Scientist: The surface this nanobody covers on bacterial DndE, a DNA sulfur modification protein, is a patch of helices and adjoining loops.

The target is: MKRIDPTATIRPTPEANGYLKVLKNNGAFSRMVDAYLFAAAYAIKNNVDVASIPSQGRQDLSNIDIVDDDVRLSLEAGIHAICKRNGRSEPTDSREVMEILTQYAEAGLKLLKQRWEGKVGIQIQDDVRRIINQS

The starting binder is: EVQLVESGGGLVQPGRSLTLSCAASGFTFDDSQFGWYRQAPGKQRELVAAIFRTSIYYADSVKGRFTISRDNAKNSIYLQMNSLRPEDTALYYCARVDPKGGFIGKLYWGQGTQVTVSS

Predicted structure:
Amino acid sequence: MKRIDPTATIRPTPEANGYLKVLKNNGAFSRMVDAYLFAAAYAIKNNVDVASIPSQGRQDLSNIDIVDDDVRLSLEAGIHAICKRNGRSEPTDSREVMEILTQYAEAGLKLLKQRWEGKVGIQIQDDVRRIINQS
Amino acid sequence: EVQLVESGGGLVQPGRSLTLSCAASGFTFDDSQFGWYRQAPGKQRELVAAIFRTSIYYADSVKGRFTISRDNAKNSIYLQMNSLRPEDTALYYCARVDPKGGFIGKLYWGQGTQVTVSS
Repeated sequence: MKRIDPTATIRPTPEANGYLKVLKNNGAFSRMVDAYLFAAAYAIKNNVDVASIPSQGRQDLSNIDIVDDDVRLSLEAGIHAICKRNGRSEPTDSREVMEILTQYAEAGLKLLKQRWEGKVGIQIQDDVRRIINQS
Repeated sequence: EVQLVESGGGLVQPGRSLTLSCAASGFTFDDSQFGWYRQAPGKQRELVAAIFRTSIYYADSVKGRFTISRDNAKNSIYLQMNSLRPEDTALYYCARVDPKGGFIGKLYWGQGTQVTVSS
């Protein structure tokens, strides 16, 4: 299983970054990185279709090392598992793991933006708890 | 230790008003998100009003009748309930969402204050 280099930078698209700011500013998430990784986990769990993400215009958010190692490990394991499940080649280095993470996070944020339309932060937090408890 | 203490509940007639208060302690009040939830017997808990910075939310069932406010100097949150109806009868909880850490903000509850609207 390939791990993401702890110094790797999370780099959302401008659209994703804009929604991450909304989620932080309305109090749904304390950090934009938490929303980003939740979105990736959500998309992986639901086996959402993903596509390549253009690299131009991506915005630096943070290094991944500000995220707890157990959260990073769970996402990395989930990425390898979903690749196997879908007949996709498993990533062979940190850059490939990060790119797949990006694809799922971007897809997840698009879905969650629709799901949470019109909701305030505390409603979104209630929904996050429901999503986590529904497995 | 975070503590939330609700007060102001009681028995009132339909059409009357009541003000609920929530005294908060044990944390930095700034940037906290607060909500009033209610739970009637046999019903699921529902969010009725929320406040975070300048953003305010009301459930459709209470819009125009209830007003949430906060007083940062007193570390307190209020729910002004006007034109009360029998269906507003419930145990009312003040809640704080702490967005720190991980995917989930920690949710703190008070003990609740009973509101009964009856002829």

Colleague: Every structure and binding outcome here is computed rather than measured. Numbering runs sequentially along each chain, without an antibody scheme. The binder's CDR1, CDR2 and framework gather around target Gly27, Ile122 and Gln123, while CDR3 reaches target Phe38, Gln125 and Arg129.

Scientist: Consider F52Y with I104D. Does this mutant raise, lower or preserve binding?

Colleague: It lowers predicted binding sharply. Binder Phe52 lies against target Asn26 and Gly27, and binder Ile104 against target Arg129 and Ile132. Aspartate may be costly beside those hydrocarbon segments, but the mutant has no reliable pose to show it.

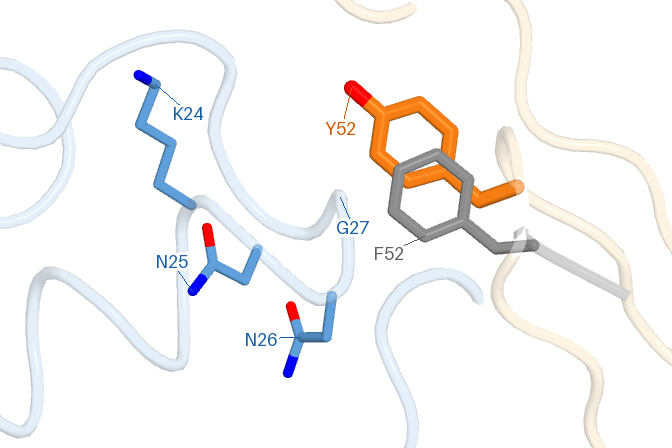
F52Y, with the old side chain gray, the new one orange, and target residues Lys24 to Gly27 blue. Dashes in these pictures mark polar contacts in a single prediction; the description keeps to bonds found in a majority of the models.

Scientist: Do Q33L and G105S weaken or strengthen the starting grip?

Colleague: They strengthen the predicted grip, giving the best design so far. In CDR1, Leu33 gives up glutamine's hydrogen bonds to the backbone of target Gly27 and Ile122, but nestles against both and Gly121. Binder Ser105 keeps the backbone bonds to target Gln125 and Arg129. Leucine plausibly suits that patch, though neither swap is isolated.

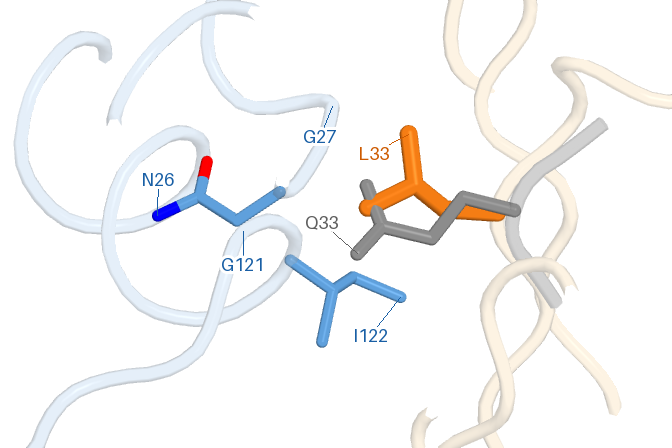
Q33L beside target Gly27, Gly121 and Ile122.

Scientist: With both carried forward, in which direction do F52Y and F103I push binding?

Colleague: Far downward, in the prediction. Binder Phe103 touches target Leu37, Phe38, Val71 and Ile132, and its backbone bonds to Gln125. Isoleucine keeps the first two and adds Asp34, but loses the rest, while neighbouring CDR3 backbone bonds to target Ser30 and Asp34 disappear. Binder Tyr52 merely adds target Asn25, so I suspect the disturbed CDR3.

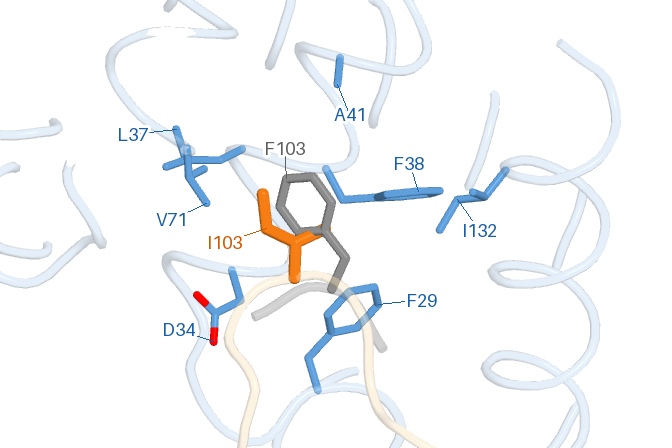
F103I among target Leu37, Phe38, Val71 and Ile132.

Scientist: Could V97W with I104W give a tighter hold?

Colleague: No, a much looser one is predicted. Binder Val97 rests on target Ile122, and binder Ile104 on target Arg129 and Ile132. Two tryptophans may crowd CDR3, although no dependable pose emerges.

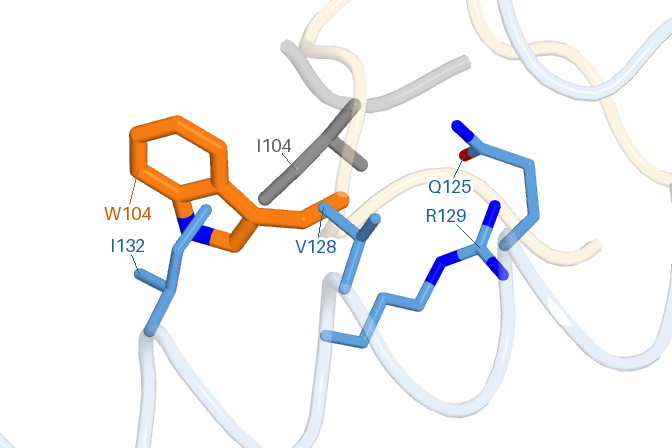
I104W, overlaid on the earlier pose, near target Val128, Arg129 and Ile132.

Scientist: Consider V97W with I104S instead. What happens to binding?

Colleague: Predicted binding again falls steeply, with no trustworthy pose. Serine offers target Arg129 and Ile132 little to pack against. Suspicion also falls on the shared Trp97, but either swap could be responsible.

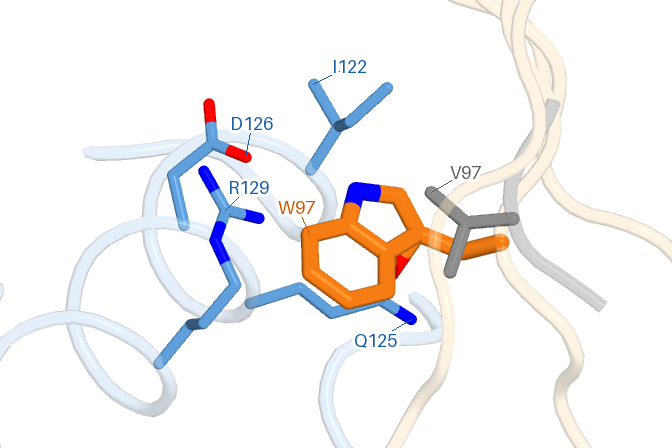
V97W near target Ile122, Gln125, Asp126 and Arg129.

Scientist: Do P99H and F103V weaken or strengthen the grip?

Colleague: They greatly weaken the modelled grip. Binder Pro99 only grazes target Ser30, whereas histidine bonds to the target's Gly27 backbone and touches Ala28 through Ser30 and Gln125. But binder Val103 loses target Leu37, Val71 and Ile132, and the backbone bonds to target Ser30 and Asp34 go. The added contacts apparently cannot compensate.

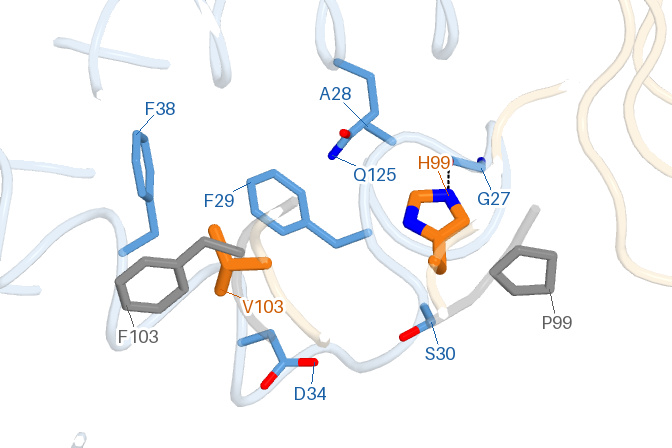
F103V and P99H with target Gly27, Phe29, Ser30 and Phe38.

Scientist: Which way do V97W and L107W push binding?

Colleague: Steeply downward, as computed. Binder Trp97 trades target Ile122 for Gln125 and a bond to the Ala28 backbone. Binder Trp107 spreads beyond target Arg129 onto Ile122, Gln125 and Asp126. Meanwhile, framework Tyr37 loses target Ile122 and its hydrogen bond to Asp126, suggesting that the large rings displace a useful contact.

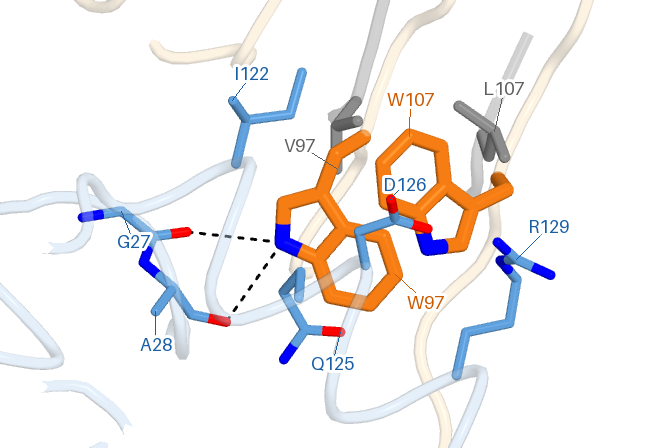
V97W and L107W with target Ala28, Ile122, Asp126 and Arg129.

Scientist: Could F103N with L107I tighten the hold?

Colleague: No, the expected hold is far looser. Binder Ile107 meets target Arg129 as leucine does, but binder Asn103 only brushes target Val71, and the backbone bonds to target Ser30 and Asp34 vanish. A small polar amide seems a poor substitute for a ring in that hydrophobic pocket.

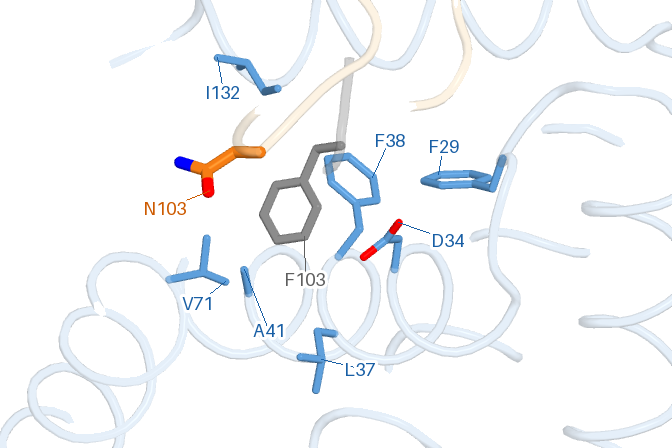
F103N among target Leu37, Phe38, Val71 and Ile132.

Scientist: Consider L33K with A50D. Does binding rise, fall or stay level?

Colleague: It is predicted to fall a long way. Binder Leu33 sits against target Ile122, which Ala50 of CDR2 just reaches. Charges there would probably be expensive to strip of water, but without a credible pose that remains a guess.

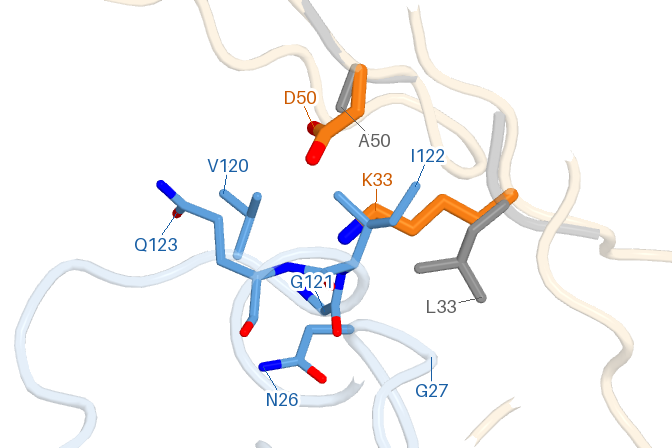
L33K and A50D, overlaid on the earlier pose, near target Gly27, Val120 and Ile122.

Scientist: Do K100L and L107E weaken or strengthen the grip?

Colleague: They weaken the predicted grip severely. Binder Lys100 bonds through its backbone to target Ser30, and binder Leu107 leans on target Arg129. Glutamate might seem a natural partner for arginine, but no convincing pose appears, so contacts cannot explain the result.

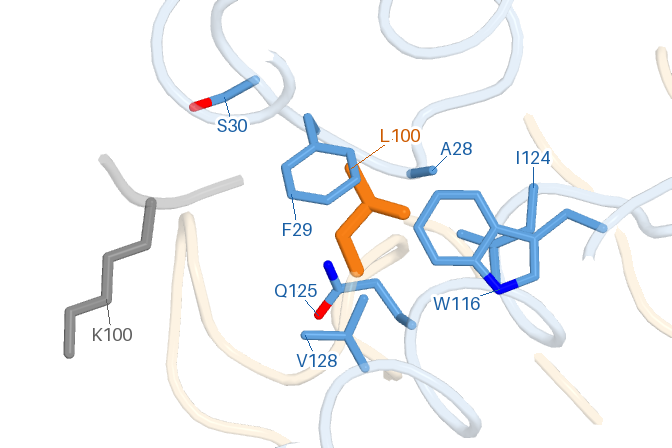
K100L, overlaid on the earlier pose, near target Phe29, Ser30 and Gln125.

Scientist: In which direction do A50V and S105W push binding?

Colleague: Far downward, by prediction, and the binder sits differently. Its Val50 meets target Leu73 instead of Ile122. Its Trp105 abandons the backbone bonds to target Gln125 and Arg129 for Phe38, Ala41 and Ile132. The earlier arrangement perhaps lacks room for this bulk.

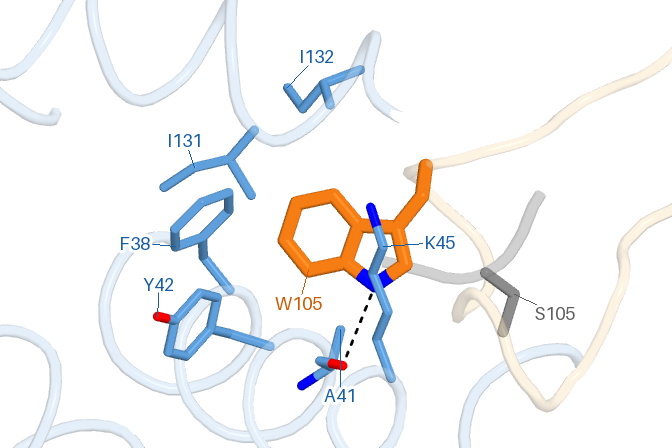
S105W, with the old binder overlaid on the new pose, near target Phe38, Ala41 and Ile132.

Scientist: Could V97R with K106Y give a tighter hold?

Colleague: No, the modelled hold is looser, though the drop is less severe. Binder Arg97 keeps target Ile122, adds Gln125 and forms a salt bridge with Asp126, but also approaches the positive Arg129. Repulsion may offset the attraction. Binder Tyr106 finds no lasting contact where lysine skims target Arg129, and binder Ile104 loses that arginine too.

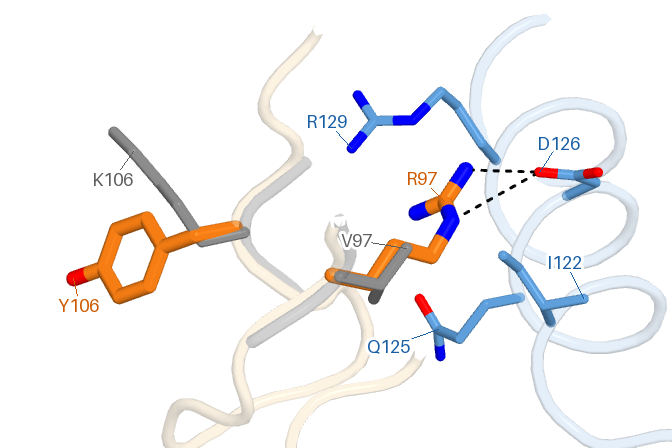
V97R and K106Y with target Ile122, Asp126 and Arg129.

Scientist: Consider G101R with I104V. Does it raise, lower or preserve binding?

Colleague: It raises predicted binding and becomes the best design so far. Binder Gly101 hardly reaches target Ser30 and Asp34, whereas arginine lies along target Arg31 despite their like charges. Binder Val104 keeps target Arg129 but loses Ile132. Arginine's long chain may add useful packing, but these contacts do not clearly explain the gain.

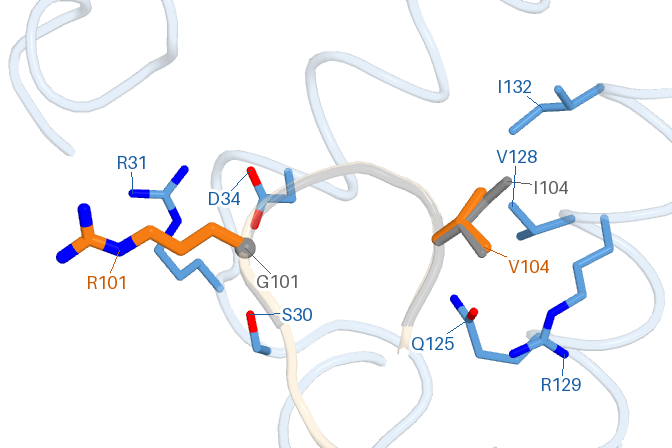
I104V and G101R with target Arg31, Asp34, Arg129 and Ile132.

Scientist: Building on that, do L33Q and Y57Q weaken or strengthen the grip?

Colleague: They weaken the computed grip greatly. Binder Gln33 regains its bonds to the backbone of target Gly27 and Ile122. However, Gln57 in CDR2 keeps target Val120 while losing Gln123, and framework Leu47 loses target Ile122. Packing seems to matter more here than extra hydrogen bonds.

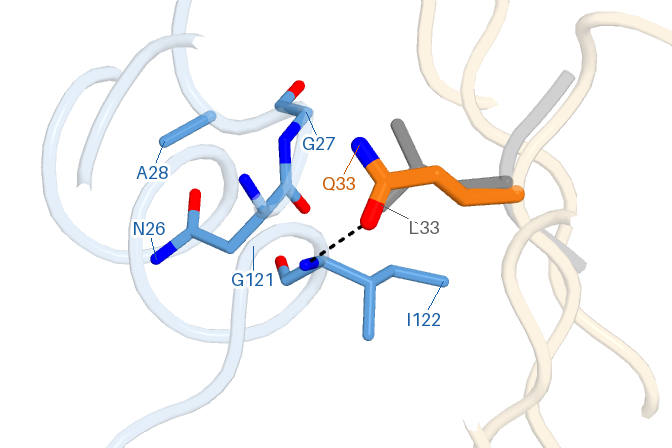
L33Q beside target Gly27, Gly121 and Ile122.

Scientist: Which way do V104T and S105G push binding?

Colleague: Upward, in the prediction, so both join the best design so far. Binder Thr104 touches target Val128 as well as Arg129, binder Gly105 preserves the backbone bonds to target Gln125 and Arg129, and binder Phe103 regains target Ile132. Threonine is about valine's size and glycine is flexible, so together they may let the loop settle better.

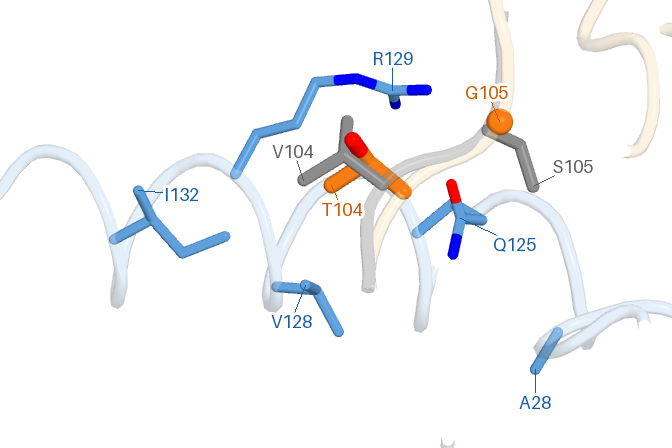
V104T and S105G with target Gln125, Val128, Arg129 and Ile132.

Scientist: Could A50Y with F103V tighten that hold?

Colleague: No, a far looser hold is expected. Binder Tyr50 presses on target Val120 through Ile122, which alanine scarcely reaches, and bonds to the Asn26 backbone. Yet binder Tyr57 loses target Gln123, and binder Val103 exchanges target Leu37, Val71 and Ile132 for Phe29 and Val128. Crowding in CDR2 and an underfilled pocket could both contribute.

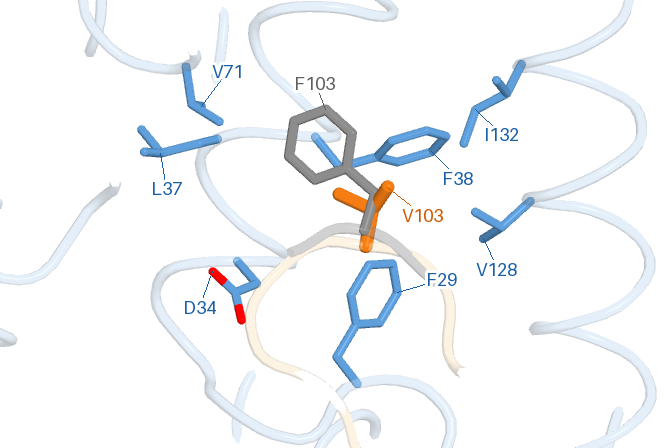
F103V among target Phe29, Leu37, Phe38 and Val128.

Scientist: Consider A50M with R101W. Does binding rise, fall or stay level?

Colleague: Predicted binding falls heavily, and the pose changes. Binder Met50 lands on target Asp70 and Leu73 instead of near Ile122. In the best design so far, binder Arg101 touches target Arg31 and also forms a salt bridge with Asp68, while tryptophan only grazes target Phe38. Losing that charge pair may matter, as may enlarging Ala50.

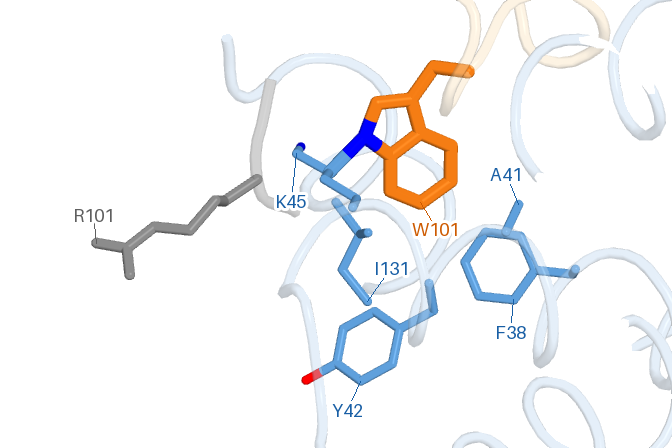
R101W, with the old binder overlaid on the new pose, near target Phe38, Ala41 and Tyr42.

Scientist: Which design comes out best overall?

Colleague: The one carrying Q33L, G101R and I104T, with position 105 back at glycine. It is predicted to bind far better than the start, with a confidently modelled interface.

Its sequence is: EVQLVESGGGLVQPGRSLTLSCAASGFTFDDSLFGWYRQAPGKQRELVAAIFRTSIYYADSVKGRFTISRDNAKNSIYLQMNSLRPEDTALYYCARVDPKRGFTGKLYWGQGTQVTVSS

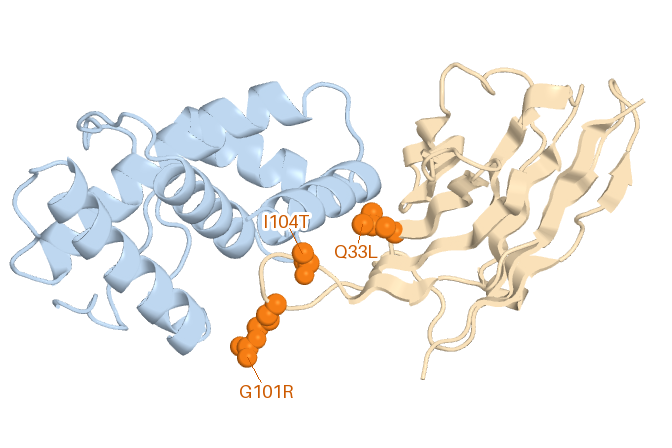
The final complex, with the target pale blue, the binder pale orange, and side chains that differ from the start as orange spheres.

Scientist: So what does this target want from a binder?

Colleague: The swaps come in pairs, so individual preferences are inferences. The predictions favor binder Phe103 filling the pocket of target Leu37, Phe38, Val71 and Ile132. Around target Ile122 and Gln123, they favor packing by binder Leu33, Leu47, Tyr57 and Val97, with binder Tyr37 bonding to target Asp126. In CDR3 they favor Arg101 near target Asp68, a compact Thr104 and Gly105, and intact backbone bonds to target Ser30, Asp34, Gln125 and Arg129. They disfavor shrinking binder Phe103, enlarging Ala50 or Val97, putting charges beside target Ile122, and adding tryptophans to CDR3, even where new contacts form.